# Changing a minibinder against YdeE, step by step

Target, the putative transcriptional regulator YdeE (possibly one domain of it): MTIQQHSGFYVVGVAARTDNTAERNGKGKIGEIWHRLLRDNLAAKIPNKLGIDLIAVYTDYEKDHSGQYTYLLGLPVSSIHNVPAKFVAKHIPGGRYAVVTSNRGPVTKVVPETWQRIWSMSVAELGGTRSFRADYEVYDQRSADPEKAQIEVYVGLR

Starting binder, a 67-residue minibinder: SKARKRLDRLAKEAATLKEVSIELALAFYMTQQALDQNPGDEEEALKKAEKMLKTMAKLLKKDKAAN

Co-folded model of the target and the binder:
Amino acid sequence: MTIQQHSGFYVVGVAARTDNTAERNGKGKIGEIWHRLLRDNLAAKIPNKLGIDLIAVYTDYEKDHSGQYTYLLGLPVSSIHNVPAKFVAKHIPGGRYAVVTSNRGPVTKVVPETWQRIWSMSVAELGGTRSFRADYEVYDQRSADPEKAQIEVYVGLR
Amino acid sequence: SKARKRLDRLAKEAATLKEVSIELALAFYMTQQALDQNPGDEEEALKKAEKMLKTMAKLLKKDKAAN
């Protein structure tokens, strides 16, 4: 786990409002978001792309991890100008981020396990107090095999 | 390219399943990106995509038998 500071950037993709209770109880939206990515080849239609690494964004928190939030799956972009109406743009604020790397394994196991680790960390262990402005997951080449995936989670700090 | 169009068709066919896993969606996305970045590996990418679809077709038949 490391601390990084970076300037802000935008992610454009498809989004839904959800919460962790709904996701655990089979009433979630995250699976549907990934289904839309596949069904409609959405990544190909995002303008002004900065790269091909998928970014999953958690933002617009109602309160903390126990409340509602917006989940967006998309790509980083250089501009949100001329974004088609079917897409949503979200800002990842500049600032400090705790970078927590997952274990390697099935993506549907290692990602939730990594979040459980984050929730169990003290302020000292995490390197700061969570801001709950935006958190994100990076799906790069280390996730090319979803059965042996490793992803990095960026946790926004105050 | 012809290979990318065939891969995109396979992805669309996969998306007609009632339930599509995150693992499958990620696998198709990563295969599409790998093909775009390395067009010389078209045959290997298509073999991988066809194997994924064959696995899904088997699961679909299993779901019908269970009901």

The target site combines a helical stretch bearing Trp34, His35, Leu38 and Arg39 with Ile52, Leu54, Val107, Thr108 and the segment from Tyr139 to Glu147. It offers both greasy side chains and polar partners. The binder meets it mainly with helix 2, helped by helix 1 and the loop between them.

All structures and binding outcomes here are computed, not measured. Each step changes binder residues in the incumbent, the best design so far, and is judged against it.

## Alanine 11 to tyrosine

Q: Is there any binding penalty from this change in helix 1?

A: Yes, a penalty is predicted. Ala11 rests against the target's Leu38, whereas Tyr11 lies against the target's His35 and Arg39 and hydrogen-bonds to His35. Binder Ala15 loses its own contacts with those residues, so the ring may displace as much as it adds.

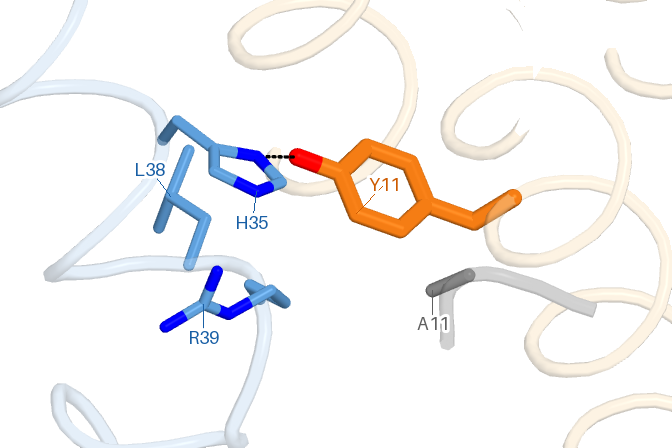
Alanine 11 to tyrosine, with the old side chain gray, the new one orange, and target His35, Leu38 and Arg39 blue. The close-ups each come from a single predicted structure, whose polar contacts are dashed; only those that persist from model to model count as bonds in the text.

## Aspartate 8 to lysine and leucine 26 to lysine

Q: Does this variant gain or lose affinity?

A: It loses a great deal of predicted affinity and cannot be placed reliably. Binder Asp8 only grazes the target, but Leu26, in helix 2, nestles among the target's Trp34, Val107, Tyr139 and Pro146. Burying a charge there is costly, making Lys26 the likelier cause.

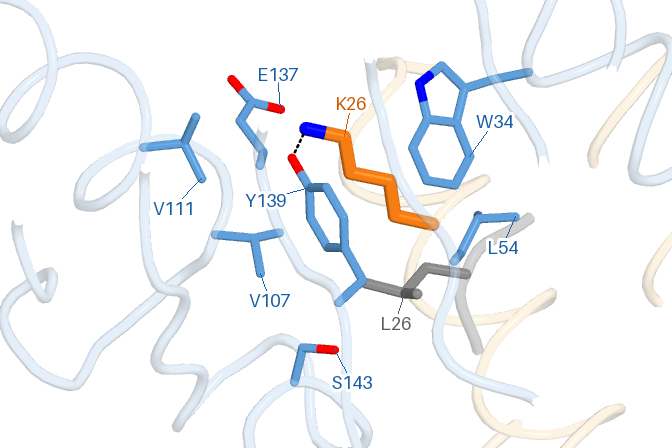
Leucine 26 to lysine, with target residues including Trp34, Val107 and Tyr139.

## Tyrosine 29 to valine and glutamine 33 to leucine

Q: Do these helix 2 changes disrupt association with the target?

A: Yes, predicted association is badly disrupted, leaving no trustworthy arrangement. Binder Tyr29 touches the target's Ala43 and Leu54 and hydrogen-bonds to the backbone of Ile52, a residue that binder Gln33 also touches. Valine lacks tyrosine's reach and hydroxyl, which may explain the loss.

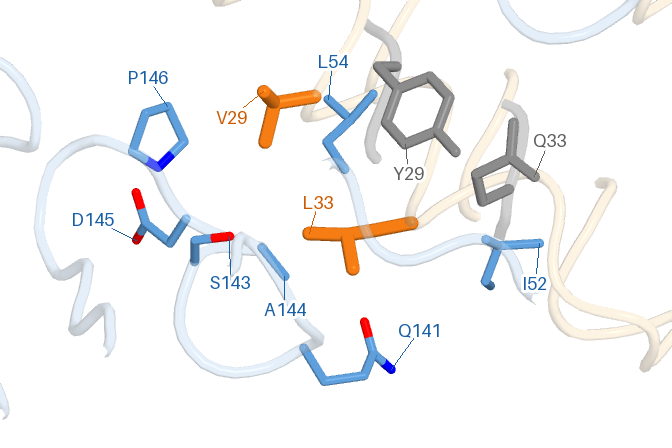
Tyrosine 29 to valine and glutamine 33 to leucine, laid onto the earlier pose near target Ile52 and Leu54.

## Leucine 17 to lysine and leucine 26 to glutamate

Q: Does this pair strengthen binding?

A: No, predicted binding gets much weaker, and the binder's position is uncertain. Its loop residue Leu17 merely brushes the target's His35. Suspicion falls again on position 26, whose greasy surroundings probably suit neither sign of charge.

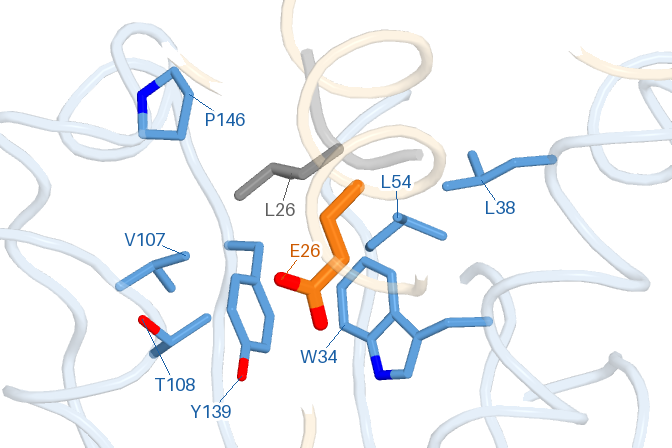
Leucine 26 to glutamate, with target residues including Trp34, Val107, Tyr139 and Pro146.

## Alanine 15 to tyrosine and glutamate 23 to tyrosine

Q: What do these changes do to affinity?

A: They lower predicted affinity sharply, and no dependable complex emerges. Binder Ala15 sits against the target's Leu38 and Arg39, while binder Glu23 hydrogen-bonds to the target's Thr108. Large rings could crowd either spot, outweighing any relief from removing Glu23's charge near the target's Glu147.

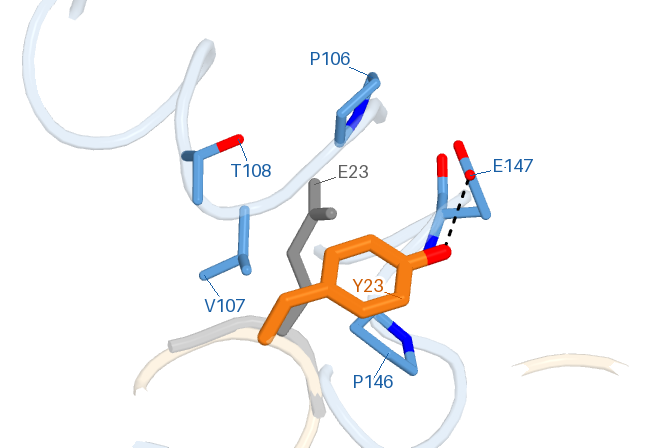
Glutamate 23 to tyrosine, with target residues including Thr108, Pro146 and Glu147.

## Lysine 12 to tryptophan, glutamate 23 to lysine, tyrosine 29 to valine and methionine 30 to leucine

Q: Do these changes carry a binding penalty?

A: Yes, a large predicted one, with no reliable placement. Binder Lys12 is peripheral, but Glu23 and Tyr29 supply hydrogen bonds, and Met30 lies against the target's Tyr139, Ser143 and Ala144. Lys23 might complement the target's Glu147, but any such benefit is hidden among the other changes.

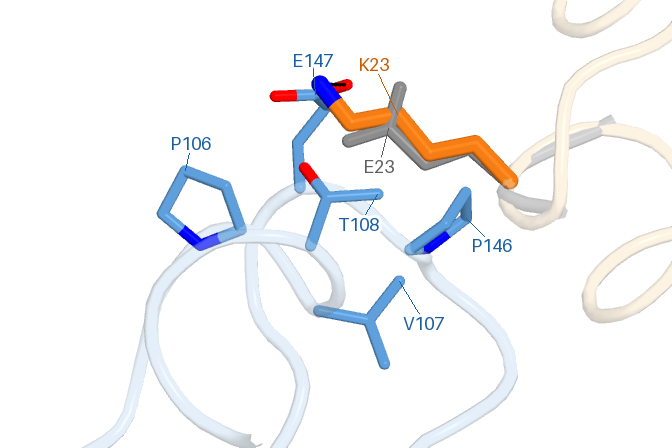
Glutamate 23 to lysine, with target residues including Thr108 and Glu147.

## Leucine 17 to isoleucine and tyrosine 29 to leucine

Q: Is affinity gained or lost with this pair?

A: The variant loses predicted affinity. Binder Ile17 has no lasting target contact. Binder Leu29 finds the target's Trp34, Leu37 and Leu38 and keeps Leu54, but cannot hydrogen-bond to the Ile52 backbone. Greasy contact alone seems an incomplete substitute for tyrosine, though Ile17 may contribute to the loss.

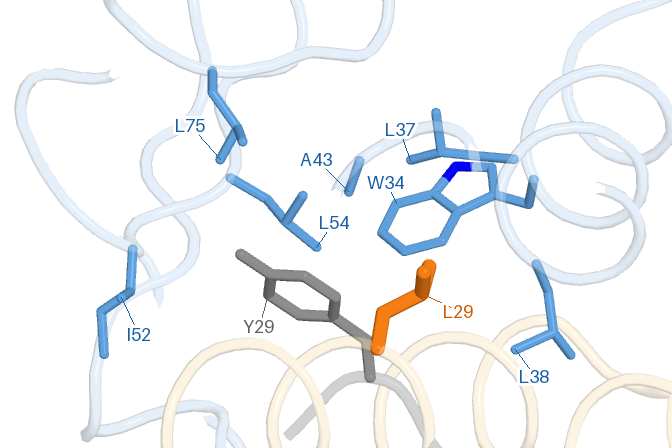
Tyrosine 29 to leucine, with target residues including Trp34, Leu38, Ile52 and Leu54.

## Alanine 11 to tyrosine and alanine 27 to isoleucine

Q: Does this combination disrupt association?

A: No, predicted association is promoted, and this becomes the incumbent. Binder Tyr11 now keeps contact with the target's Leu38 and hydrogen-bonds to the backbone of Leu38 and Arg39. In helix 2, Ile27 meets the target's Pro146, as alanine does. Since Tyr11 alone fares worse, Ile27 makes the difference here, perhaps by covering the proline ring more fully and subtly reseating the binder.

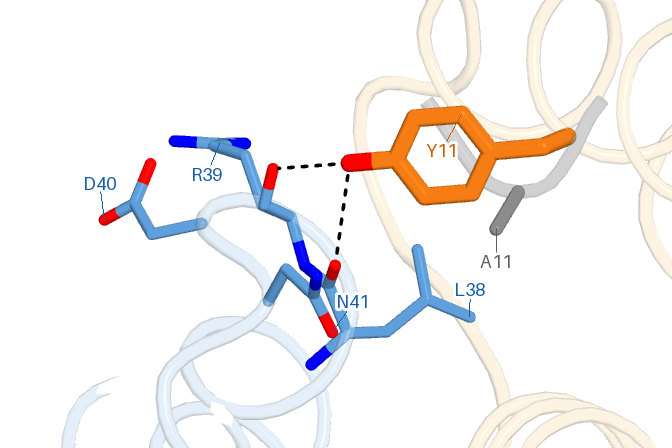
Alanine 11 to tyrosine, beside target Leu38, Arg39, Asp40 and Asn41.

## Tyrosine 11 to leucine and isoleucine 27 to alanine

Q: Do these changes strengthen binding?

A: No, predicted binding stays about the same, so the incumbent stands. Binder Leu11 touches the target's Leu38 without tyrosine's hydrogen bonds, and Ala27 still meets the target's Pro146. Binder Ile22 and Met30 gain contacts, which may compensate. More than one pairing seems workable at positions 11 and 27.

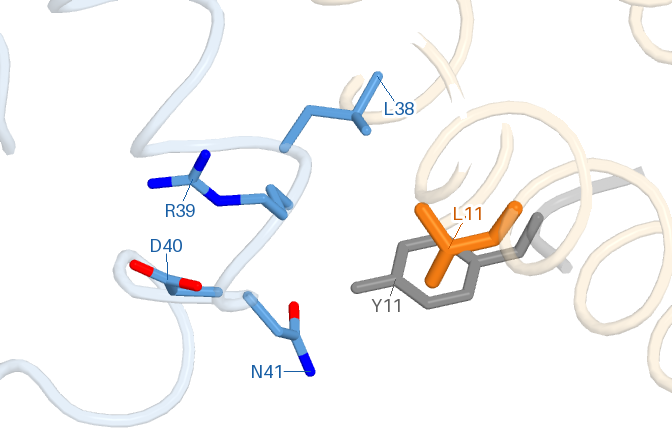
Tyrosine 11 to leucine, beside target Leu38, Arg39, Asp40 and Asn41.

## Lysine 58 to glycine

Q: What does this change in helix 3 do to affinity?

A: It greatly lowers predicted affinity. Binder Lys58 only skims the target's Glu147, and glycine makes no steady contact. Far away, binder Tyr11 trades its hold on the target's Leu38 and Arg39 for a hydrogen bond to His35. Glycine may loosen the helix, and it also removes a potentially helpful positive charge.

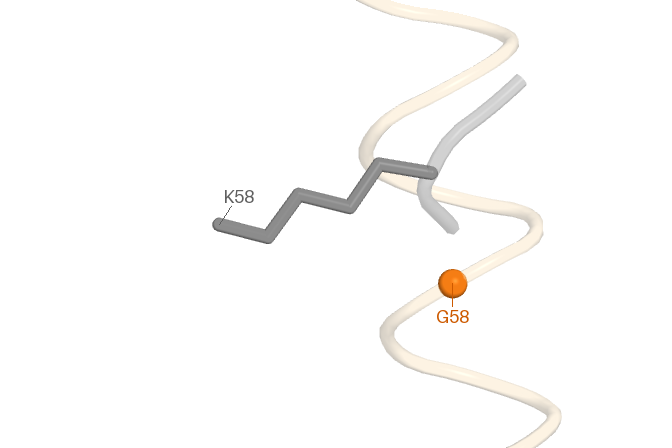
Lysine 58 to glycine, with the old binder laid onto the new pose and no target residue near enough to draw.

## Leucine 24 to phenylalanine, leucine 26 to phenylalanine, glutamine 33 to tyrosine and methionine 52 to phenylalanine

Q: Is there a binding penalty for these aromatic rings?

A: Yes, the predicted penalty is large, and the binder finds no convincing seat. Its Leu24 and Met52 hardly reach the target, whereas Leu26 and Gln33 lie directly against it. Phe26 may be too bulky beside the target's Trp34 and Tyr139, though any of the rings could contribute.

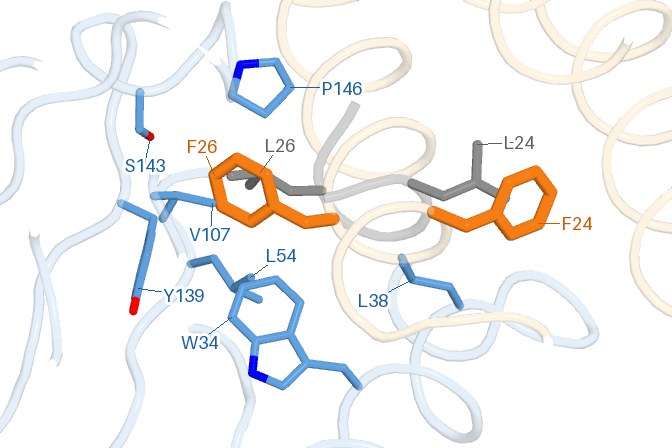
Leucines 24 and 26 to phenylalanine, with target residues including Trp34, Leu38 and Tyr139.

## Valine 20 to alanine

Q: Does this loop variant gain or lose affinity?

A: It loses much of its predicted affinity. Binder Val20 leans on the target's His35, while alanine only brushes that area. Binder Tyr11 also lets go of the target's Leu38 and Arg39. Valine's branched side chain may brace the loop and thereby position helix 1.

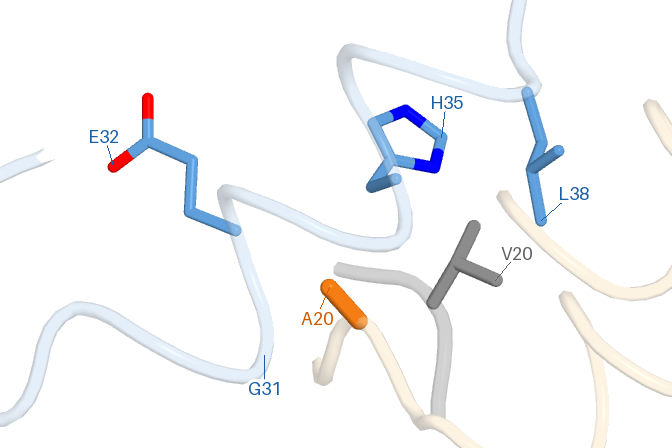
Valine 20 to alanine, near target Gly31, Glu32, His35 and Leu38.

## Phenylalanine 28 to alanine

Q: Does this change in helix 2 disrupt association?

A: No, predicted association improves, giving a new incumbent. Binder Ala28 touches the target's Leu38 just as phenylalanine does, and Tyr11 loses its hydrogen bond to the target's Arg39. These contacts do not explain the gain; alanine may relieve crowding or favor the helix.

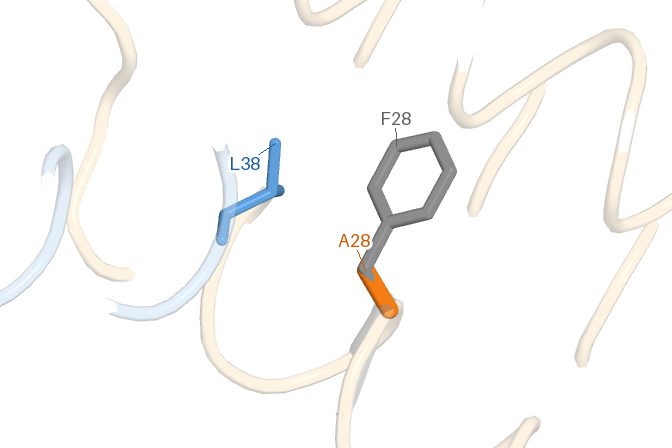
Phenylalanine 28 to alanine, beside target Leu38.

## Alanine 25 to glycine and leucine 26 to phenylalanine

Q: Do these neighboring changes strengthen binding?

A: No, predicted binding is far weaker, with no credible placement. Binder Ala25 fits against the target's Trp34 and Leu38. Glycine removes that methyl group and may destabilize helix 2, while Phe26 may overfill leucine's space. Their effects cannot be separated.

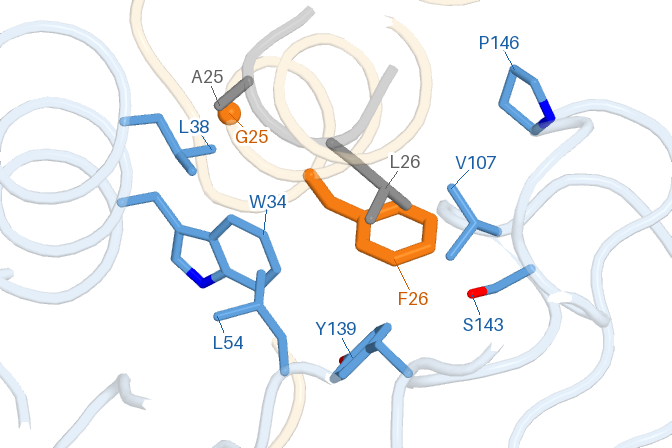
Alanine 25 to glycine and leucine 26 to phenylalanine, with target residues including Trp34, Leu38 and Tyr139.

## Alanine 28 to tryptophan, threonine 31 to valine, alanine 65 to lysine and asparagine 67 to glutamine

Q: How does affinity respond to these changes?

A: Predicted affinity falls steeply, and the complex becomes uncertain. Of these binder positions, only 28 steadily touches the target, at Leu38. Crowding by tryptophan is a plausible cause, consistent with alanine outperforming phenylalanine there.

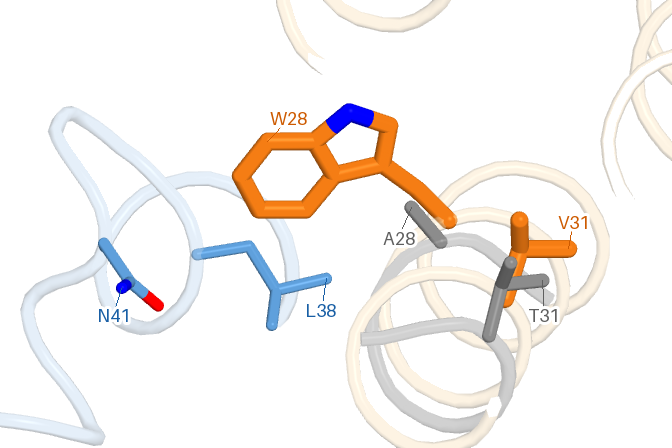
Alanine 28 to tryptophan and threonine 31 to valine, near target Leu38 and Asn41.

## Glutamate 19 to glycine

Q: Does this loop change bring a binding penalty?

A: Yes, a large one is predicted. Binder Glu19 only grazes the target's His35, yet with glycine the whole binder shifts: its Ala28 leaves the target's Leu38, and its Met56 reaches the target's Glu147. Glutamate may matter more for loop shape than for direct contact.

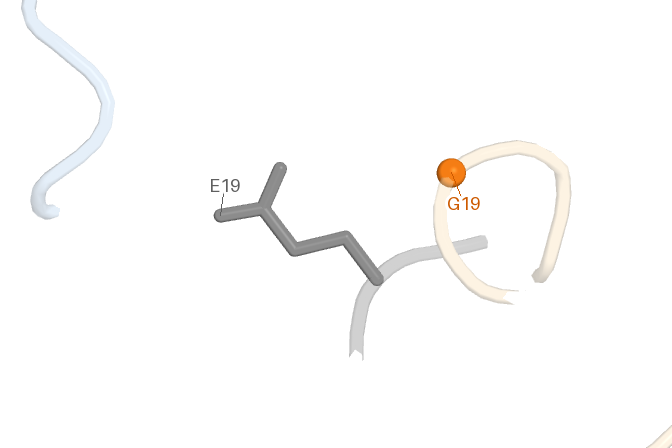
Glutamate 19 to glycine, with the old binder laid onto the new pose and no target residue near enough to draw.

## Alanine 15 to lysine, isoleucine 27 to alanine, threonine 31 to methionine and threonine 55 to isoleucine

Q: Does this variant gain affinity or lose it?

A: It loses heavily in predicted affinity. Binder Lys15 now presses against the target's Arg39, and Ile55 against the target's Asp145, both poor chemical matches. Ala27 keeps its contact and Met31 makes none. Binder Ala25 and Ala28 both leave the target's Leu38, suggesting poorer seating, though no single change can be blamed.

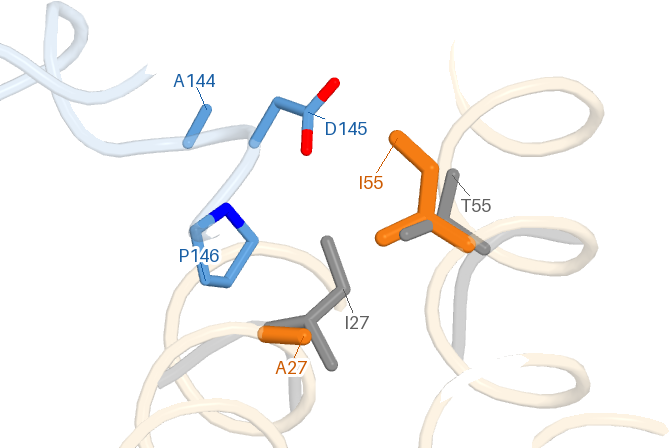
Isoleucine 27 to alanine and threonine 55 to isoleucine, near target Ala144, Asp145 and Pro146.

## Arginine 6 to lysine, leucine 7 to phenylalanine, aspartate 41 to leucine and glutamate 42 to serine

Q: Do these changes in helix 1 and a loop disrupt association?

A: No, predicted association is enhanced, and all four enter the incumbent. None of these positions steadily touches the target, before or after. Elsewhere, binder Leu17 gains a backbone hydrogen bond to the target's His35, Gln32 hydrogen-bonds to the target's Asn41, and Ile22 reaches the target's Thr108. The benefit is presumably indirect and belongs to the group.

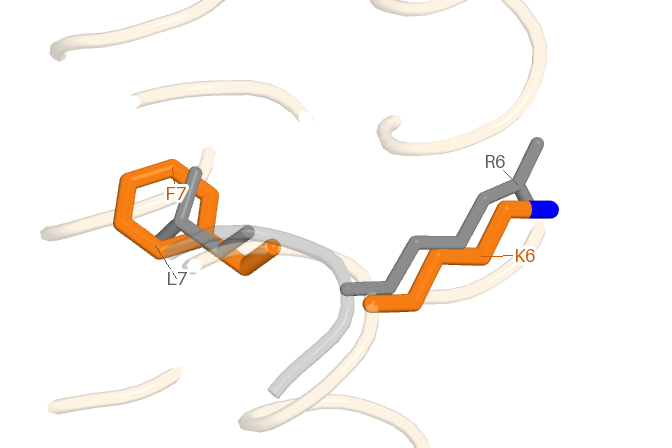
Arginine 6 to lysine and leucine 7 to phenylalanine, with no target residue near enough to draw.

## Leucine 17 to threonine, glutamate 23 to phenylalanine, tyrosine 29 to isoleucine and methionine 30 to tyrosine

Q: Does this set strengthen binding?

A: No, predicted binding weakens greatly, and no reliable arrangement remains. All four binder positions contact the target. Phe23 and Ile29 cannot make the side-chain hydrogen bonds to the target's Thr108 and Ile52, and Tyr30 may crowd the target's Tyr139. Any of these could contribute.

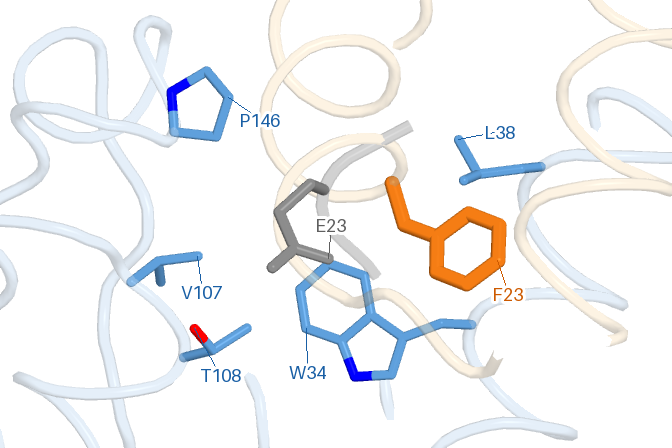
Glutamate 23 to phenylalanine, with target residues including Val107, Thr108 and Pro146.

## What this target wants from a binder

The best design overall carries Lys6, Phe7, Tyr11, Ile27, Ala28, Leu41 and Ser42. Its predicted binding is far better than the starting binder's, and its interface is modelled with confidence.

Final binder: SKARKKFDRLYKEAATLKEVSIELALIAYMTQQALDQNPGLSEEALKKAEKMLKTMAKLLKKDKAAN

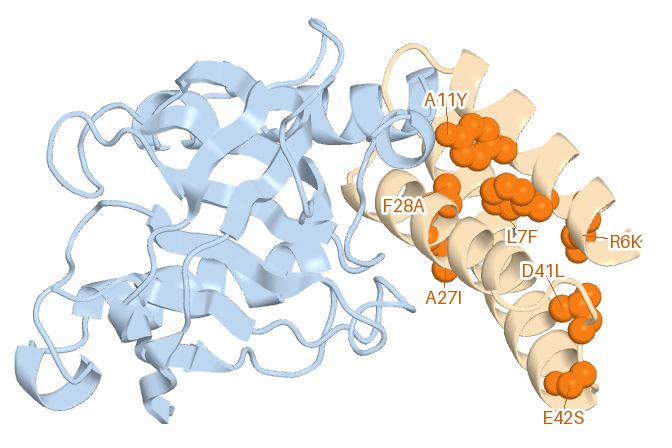
The whole final complex, with the target pale blue, the binder pale orange, and side chains that differ from the start as orange spheres.

The predictions favor a closely fitted helix 2. Binder Leu26 supplies a medium-sized greasy side chain among the target's Trp34, Val107, Tyr139 and Pro146, flanked by Ile22 and Met30. Binder Glu23 hydrogen-bonds to the target's Thr108, and Tyr29 combines greasy contact with a hydrogen bond to the target's Ile52 backbone. These positions are never changed alone, so their individual importance is inferred.

Around the target's Leu38, the predictions favor small residues at binder positions 25 and 28. At binder positions 11 and 27, tyrosine with isoleucine does about as well as leucine with alanine. Val20 is preferred to alanine against the target's His35. In the final model, helix 3 adds a salt bridge from binder Lys58 to the target's Glu147 and a hydrogen bond from binder Lys48 to the target's Gln141.

The predictions disfavor designs with a charge or ring at binder position 26, bulk at 28, replacements for Glu23 or Tyr29, or glycine at 19 or 58. Even residues with little direct contact can matter, apparently by holding the contacting ones in place.